Target, an ATP-binding protein: MKPLTLELLVVPKAVPEVRRAVREHLGGPCPEVQLCVSELLANVINHLGEGTPVTVRLTRTDGGRTRLEVSDPDAYSWLIQRRPGPDDETGRGLLLLDAVALDWGVEQGPGGKTVWCECAL

Starting binder, a nanobody (VHH): QLQLVESGGGLVQPGGSLRLSCEASGFTSDLDIDYWYRQAPGKQRELVAFIGDDDSTWYADSVKGRFTISRDNAKNTVYLQMNSLRPEDTAIYYCAKLVYHDRGYTDYWGKGTPVTVSS

In silico complex, binder last:
Amino acid sequence: MKPLTLELLVVPKAVPEVRRAVREHLGGPCPEVQLCVSELLANVINHLGEGTPVTVRLTRTDGGRTRLEVSDPDAYSWLIQRRPGPDDETGRGLLLLDAVALDWGVEQGPGGKTVWCECAL
Amino acid sequence: QLQLVESGGGLVQPGGSLRLSCEASGFTSDLDIDYWYRQAPGKQRELVAFIGDDDSTWYADSVKGRFTISRDNAKNTVYLQMNSLRPEDTAIYYCAKLVYHDRGYTDYWGKGTPVTVSS
């Protein structure tokens, strides 16, 4: 699979468009990756606001996994817990990501942060 | 606002079947994502199944081949057909919807329907 890179200013209408672009790039339905796209972009909109510049990257790892990366310029603001509590009072953000991804994480630096996940497809 | 109401839970013997329903009232769109999760007492939530806006489906490994998610847009209802039930399927089952709207996506969920699988 060739790498895919999308650079956009994130708005709500872009989320289904990115899902569609990812589906077309992967050649068919890819429900885990499409769900991760939705969660990661919705998280950027909800916490950083519409118009935030993001980069979406889709690559294949050496182990044959699909790796999705969403990068934004906010290096220090990570408001979503990896495993929210039973009451979910800290937000719902990455609960679905934790359920469908084989692994996921956050890389932070002075230029921004990248939230990544790896899926079997 | 959107309200989700689950129904169809109950007590069933191992090997039995149940069909859960989730009726939505309020605003929805054809770009929404529907899912079911479950939670047993003292355990973390487990995503069971979802159906995407393109009708693609996903199932947790623990339920593959036994559970089927579907929806009926005319009735604004999402279903979870659960076959070959096992004691470890005992949990409160919640439907949820990630609703697309012009200000973003909002997650909604119901109050849950209990399912008990025991002999």

The site was mostly helical. The target offered nonpolar surface at Pro31, Leu35, Ala42, Leu96, Ala99 and Val100, interspersed with the charges of Arg19, Arg23, Glu32, Glu39 and Arg92. All structures and binding outcomes here were predicted by a model, not measured. Numbering is sequential along each chain and follows no antibody scheme. Each candidate made one substitution in the template, the best binder up to that point.

## Candidate 1: Trp58 to Lys

In CDR2, Trp58 lay against target Glu32 and Val100 and hydrogen-bonded to the glutamate. Lysine was predicted to be deleterious. The model could not place this variant reliably, but a possible charge pair with Glu32 was apparently no substitute for the broad ring.

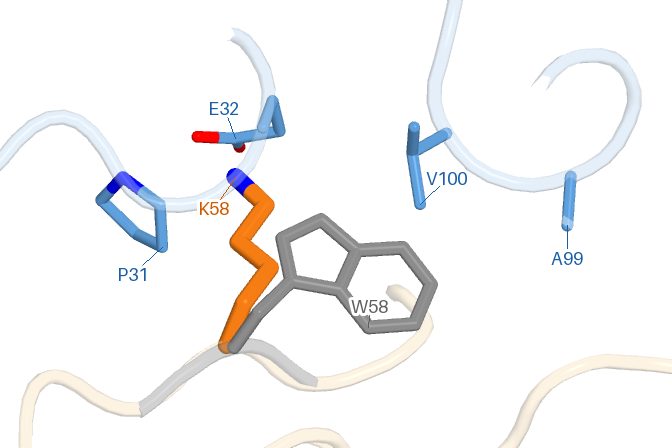
Trp58 to Lys, overlaid on the template's pose, with the old side chain gray, the new one orange and target Pro31, Glu32, Ala99 and Val100 blue. The close-ups each come from a single predicted structure, whose polar contacts are dashed; the text counts only contacts that most of the models share.

## Candidate 2: Asp107 to Leu

Asp107 of CDR3 touched target Arg92 but sat near the like charge of Glu39. With leucine, the binder was less likely to bind, by the model. No dependable pose emerged; losing an acid beside the arginine may have outweighed any relief from repulsion.

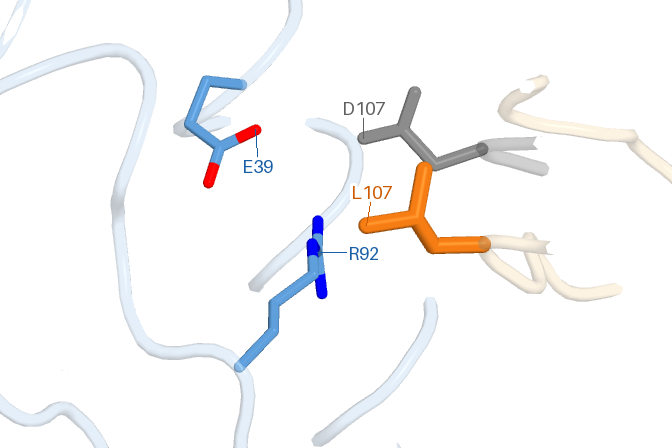
Asp107 to Leu, with target Glu39 and Arg92.

## Candidate 3: Asp107 to Pro

The same aspartate, beside target Arg92, became proline. This too was predicted to be deleterious, and the binding geometry was uncertain. Proline removed the charge and may also have constrained the loop's backbone.

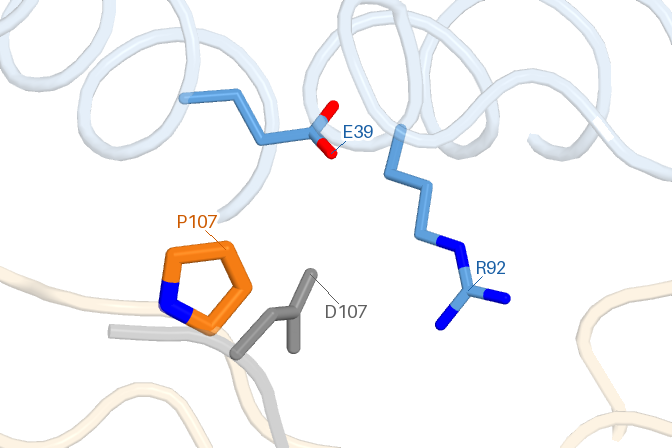
Asp107 to Pro, with target Glu39 and Arg92.

## Candidate 4: Leu31 to Asp

Leu31 in CDR1 rested on target Pro16. By the model, aspartate made the design far more likely to bind, and it became the template.

Asp31 itself had no stable partner. Elsewhere, binder Ile33 reached target Arg19, binder Trp58 reached target Ala99, and binder Tyr100 hydrogen-bonded to target Glu50. Binder Asp107 also lost its close approach to target Glu39. The benefit may have come from these adjustments and from an acid in the neighborhood of Arg19.

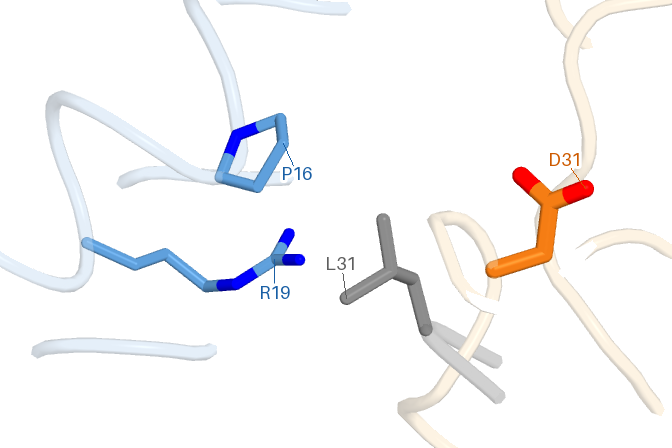
Leu31 to Asp, with target Pro16 and Arg19.

## Candidate 5: Asp54 to Tyr

CDR2's Asp54 formed a salt bridge with target Arg23. The model rated the tyrosine variant less likely to bind. The ring still lay against Arg23, suggesting that contact alone could not replace the charge pair.

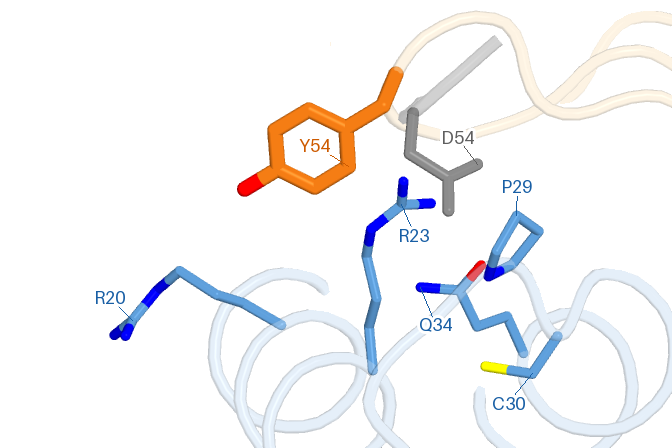
Asp54 to Tyr, near target Arg20, Arg23 and Gln34.

## Candidate 6: Phe50 to Glu

Phe50 in CDR2 covered target Pro31 and Leu35. Glutamate was predicted to be strongly deleterious and gave no trustworthy pose. A carboxylate is costly to strip of water, and this nonpolar patch probably offered little in return.

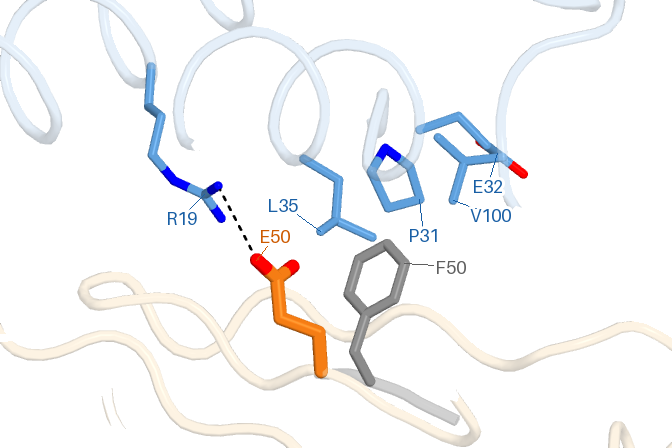
Phe50 to Glu, near target Pro31, Glu32 and Leu35.

## Candidate 7: Leu98 to Val

Leu98 of CDR3 only grazed target Ser38, Glu39, Ala42 and Arg92. Valine made binding less likely in the model. It brushed Arg92 alone, the pose shifted, and binder Tyr100 and Tyr105 lost hydrogen bonds to target Glu50 and Asn46, respectively. Valine was probably too short for the space.

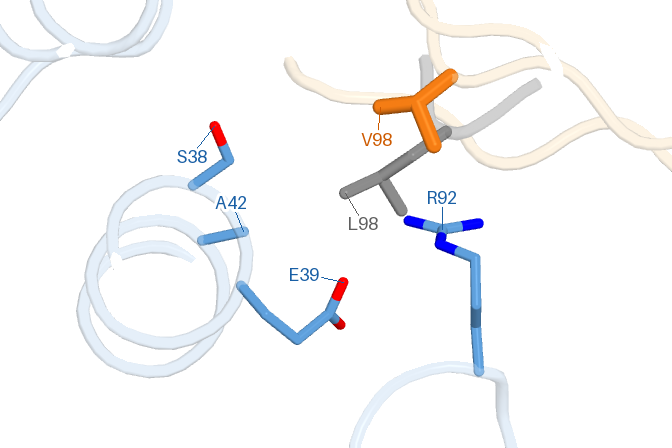
Leu98 to Val, with target Ser38, Glu39, Ala42 and Arg92.

## Candidate 8: Asp54 to Ser

Serine replaced the aspartate paired with target Arg23. The predicted effect was strongly deleterious, and the complex could not be modelled with confidence. Serine lacks both aspartate's charge and tyrosine's packing surface, which may explain the larger penalty.

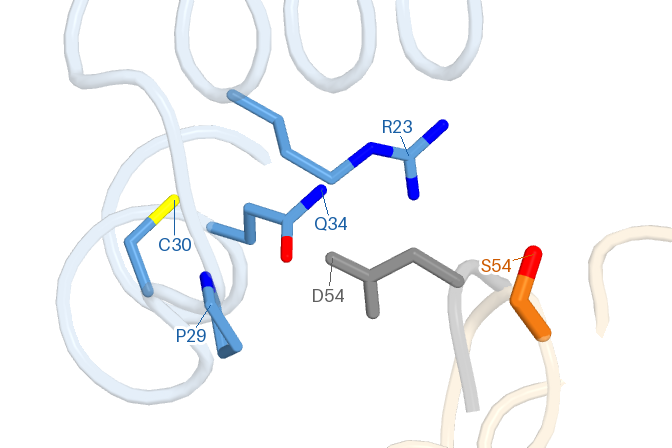
Asp54 to Ser, near target Arg23 and Gln34.

## Candidate 9: Tyr105 to Leu

Tyr105 in CDR3 contacted target Pro12, Ala42 and Ile45, hydrogen-bonding to the Pro12 backbone and, through its own backbone, to target Asn46. The leucine variant was far less likely to bind, by the model. It kept the nonpolar contacts and added target Val15, but both hydrogen bonds disappeared, as did binder Tyr100's bond to target Glu50. Tyrosine's polar anchoring probably helped position the loop.

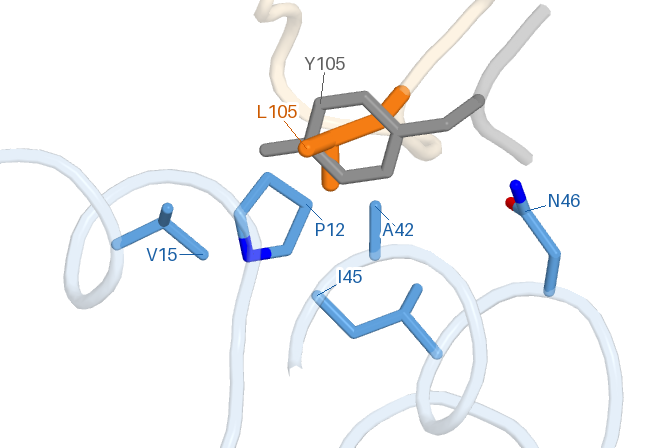
Tyr105 to Leu, among target Pro12, Val15, Ala42, Ile45 and Asn46.

## Candidate 10: Trp58 to Tyr

In this template, Trp58 spanned target Pro31, Glu32, Ala99 and Val100. Tyrosine was predicted to be highly deleterious. With no reliable pose the cause was unclear, though a single ring may have been too small to bridge the patch.

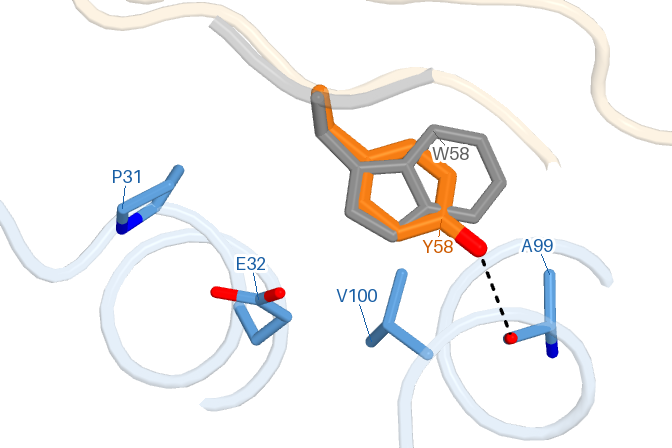
Trp58 to Tyr, with target Pro31, Glu32, Ala99 and Val100.

## Candidate 11: Thr57 to Val

Thr57 in CDR2 made only glancing contact with target Pro31. Valine was predicted to be neutral and was not kept. Its contact was equally faint, as might be expected of a similarly shaped residue at the periphery.

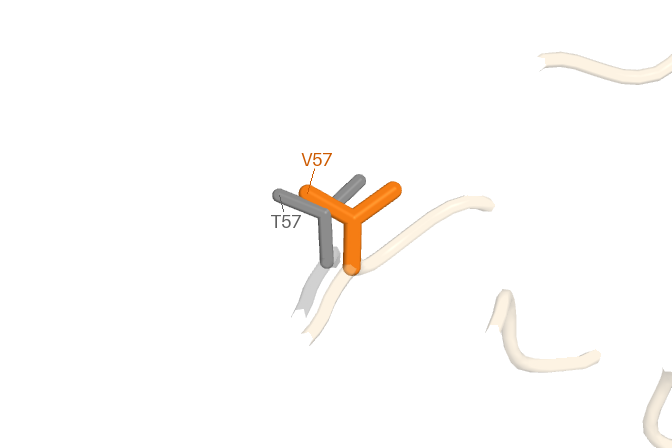
Thr57 to Val, with no target residue near enough to draw.

## Candidate 12: Leu98 to Phe

Phenylalanine replaced the leucine that skimmed target Ser38, Glu39, Ala42 and Arg92. The substitution was predicted to be beneficial and was carried forward. The ring packed against Glu39, Ala42 and Arg92, apparently filling space that leucine had left open.

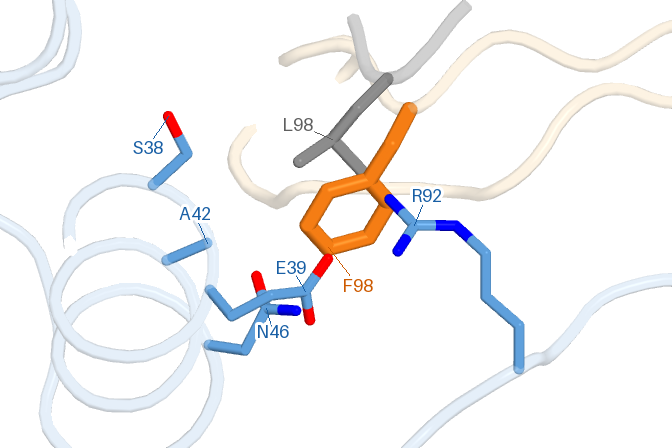
Leu98 to Phe, near target Glu39, Ala42 and Arg92.

## Candidate 13: Asp107 to Tyr

Binder Asp107 by now formed a salt bridge with target Arg92. Tyrosine left the design less likely to bind, by the model. It touched target Arg92 and Leu96 and hydrogen-bonded to Glu39, but these contacts seemingly did not repay the lost charge, consistent with leucine and proline.

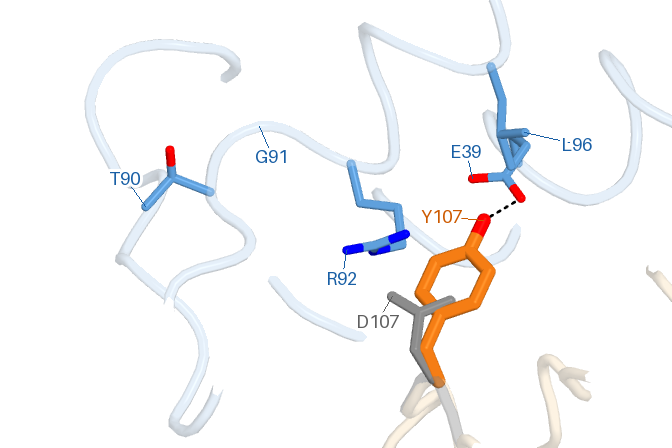
Asp107 to Tyr, near target Glu39, Arg92 and Leu96.

## Candidate 14: Trp58 to Asn

The template's Trp58 lay across target Glu32, Ala99 and Val100. Predicted binding became far less likely with asparagine. It touched target Pro31 and hydrogen-bonded to Glu32, but lost Ala99 and Val100 as the pose moved. As with lysine and tyrosine, the missing feature was probably tryptophan's wide nonpolar face.

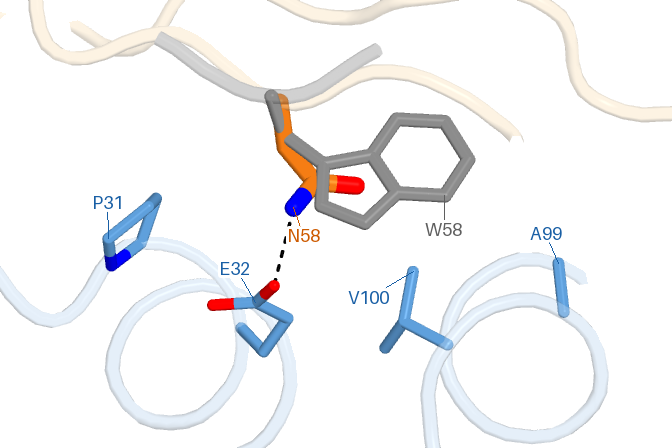
Trp58 to Asn, with target Pro31, Glu32, Ala99 and Val100.

## Candidate 15: Ile33 to Asp

Ile33 in CDR1 leaned on target Leu35. Aspartate was predicted to be severely deleterious, and the model found no convincing placement. Pressing a charge against leucine was the likely problem.

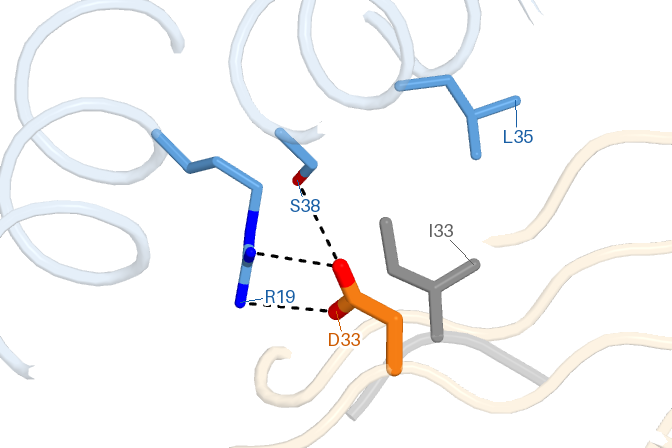
Ile33 to Asp, with target Arg19, Leu35 and Ser38.

## Candidate 16: Phe98 to Tyr

Binder Phe98 sat against target Glu39, Ala42 and Arg92. Adding a hydroxyl was predicted to be deleterious. Tyrosine hydrogen-bonded to Glu39 and reached target Ser38 and Leu96, but left Arg92, while binder Tyr35, Tyr100 and Tyr105 lost some packing. Accommodating the hydroxyl may have disturbed the surrounding fit.

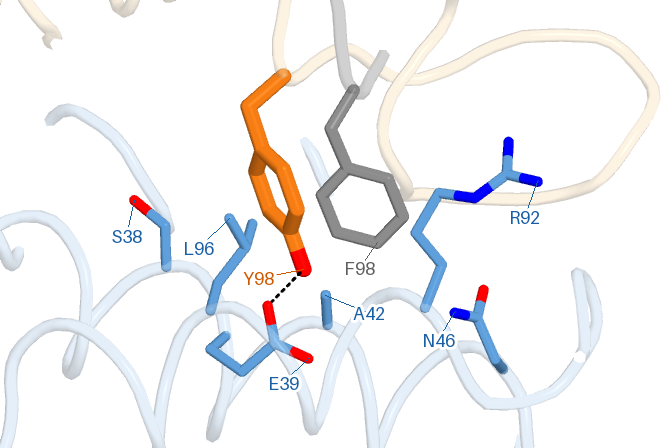
Phe98 to Tyr, among target Ser38, Glu39, Ala42, Arg92 and Leu96.

## Candidate 17: Asp31 to Ile

In this template, Asp31 touched target Pro16 and its backbone hydrogen-bonded to target Arg19. The isoleucine variant was less likely to bind, by the model. Ile31 held no lasting contact, although binder Asp32 gained a salt bridge to Arg19. Together with leucine, this suggested that the position preferred an acid to a hydrophobic side chain.

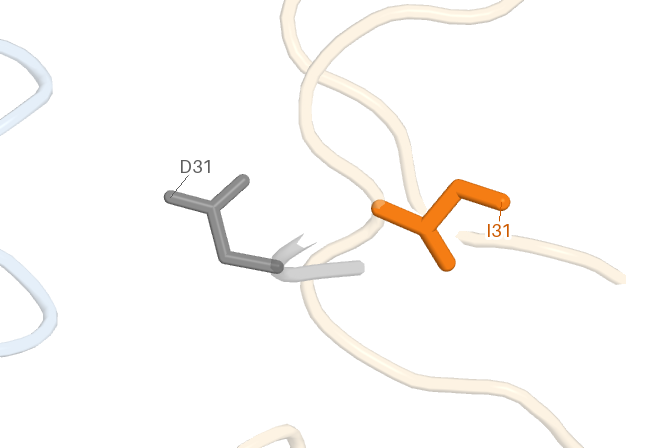
Asp31 to Ile, with the template overlaid on the new pose and no target residue near enough to draw.

## Candidate 18: Asp55 to Gly

Asp55 in CDR2 had no consistent target contact. Glycine was neutral in the prediction, so the template stayed unchanged. It found no partner either, suggesting that this side chain contributed little to the interface.

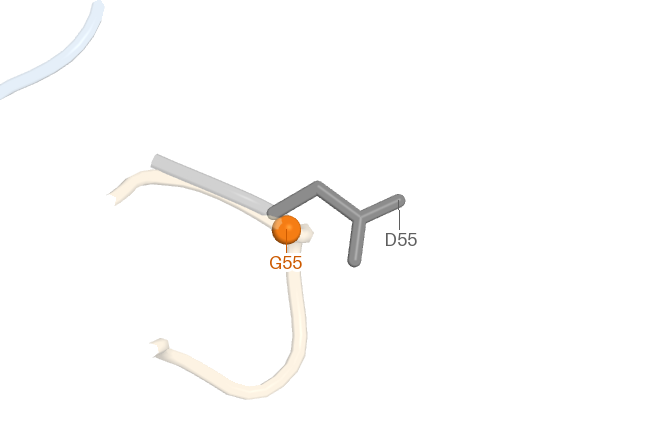
Asp55 to Gly, with no target residue within drawing range.

## Candidate 19: Gly52 to Leu

Gly52, also in CDR2, had no regular partner on the target. With leucine the design was more likely to bind, by the model, and became the template. Leu52 met target Pro31 and Gln34, while binder Asp54 and Ser56 gained hydrogen bonds to target Gln34 and Arg23, respectively. The side chain probably filled a gap and helped seat the loop.

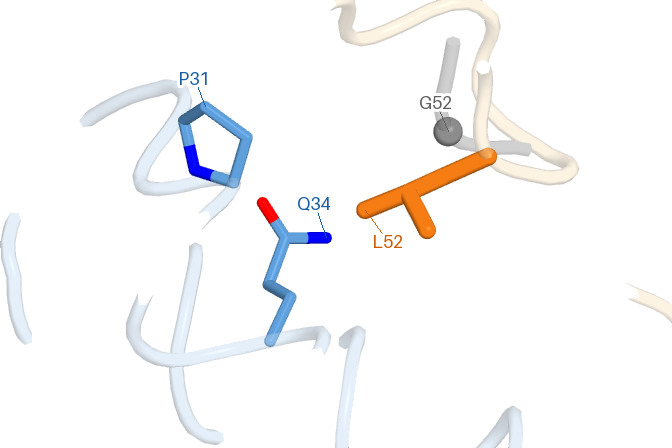
Gly52 to Leu, with target Pro31 and Gln34.

## The final design

Candidate 19 was the best overall, combining Leu31 to Asp, Leu98 to Phe and Gly52 to Leu. By the model, it was far more likely to bind than the start. In its confidently predicted interface, binder Asp31 formed a salt bridge with target Arg19.

Final sequence: QLQLVESGGGLVQPGGSLRLSCEASGFTSDDDIDYWYRQAPGKQRELVAFILDDDSTWYADSVKGRFTISRDNAKNTVYLQMNSLRPEDTAIYYCAKFVYHDRGYTDYWGKGTPVTVSS

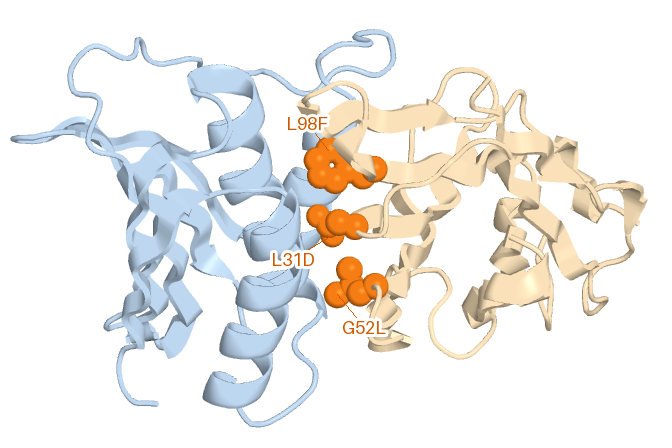
The final complex, with the target pale blue, the binder pale orange and side chains that differ from the start as orange spheres.

## What the predictions favored

The predictions favored nonpolar binder residues over the target's Pro31, Leu35 and Val100 surface: Ile33, Phe50, Leu52 and the large ring of Trp58. In CDR3, they preferred phenylalanine at 98 and a hydrogen-bonding tyrosine at 105. They also favored acids at binder positions 31, 54 and 107, near target Arg19, Arg23 and Arg92, respectively. Binder positions 55 and 57 each tolerated the one substitution tried.

The binder changes to avoid, by the model, were removing those three acids, putting an acid at 33 or 50, shrinking the side chain at 58, 98 or 105, and adding a hydroxyl to Phe98.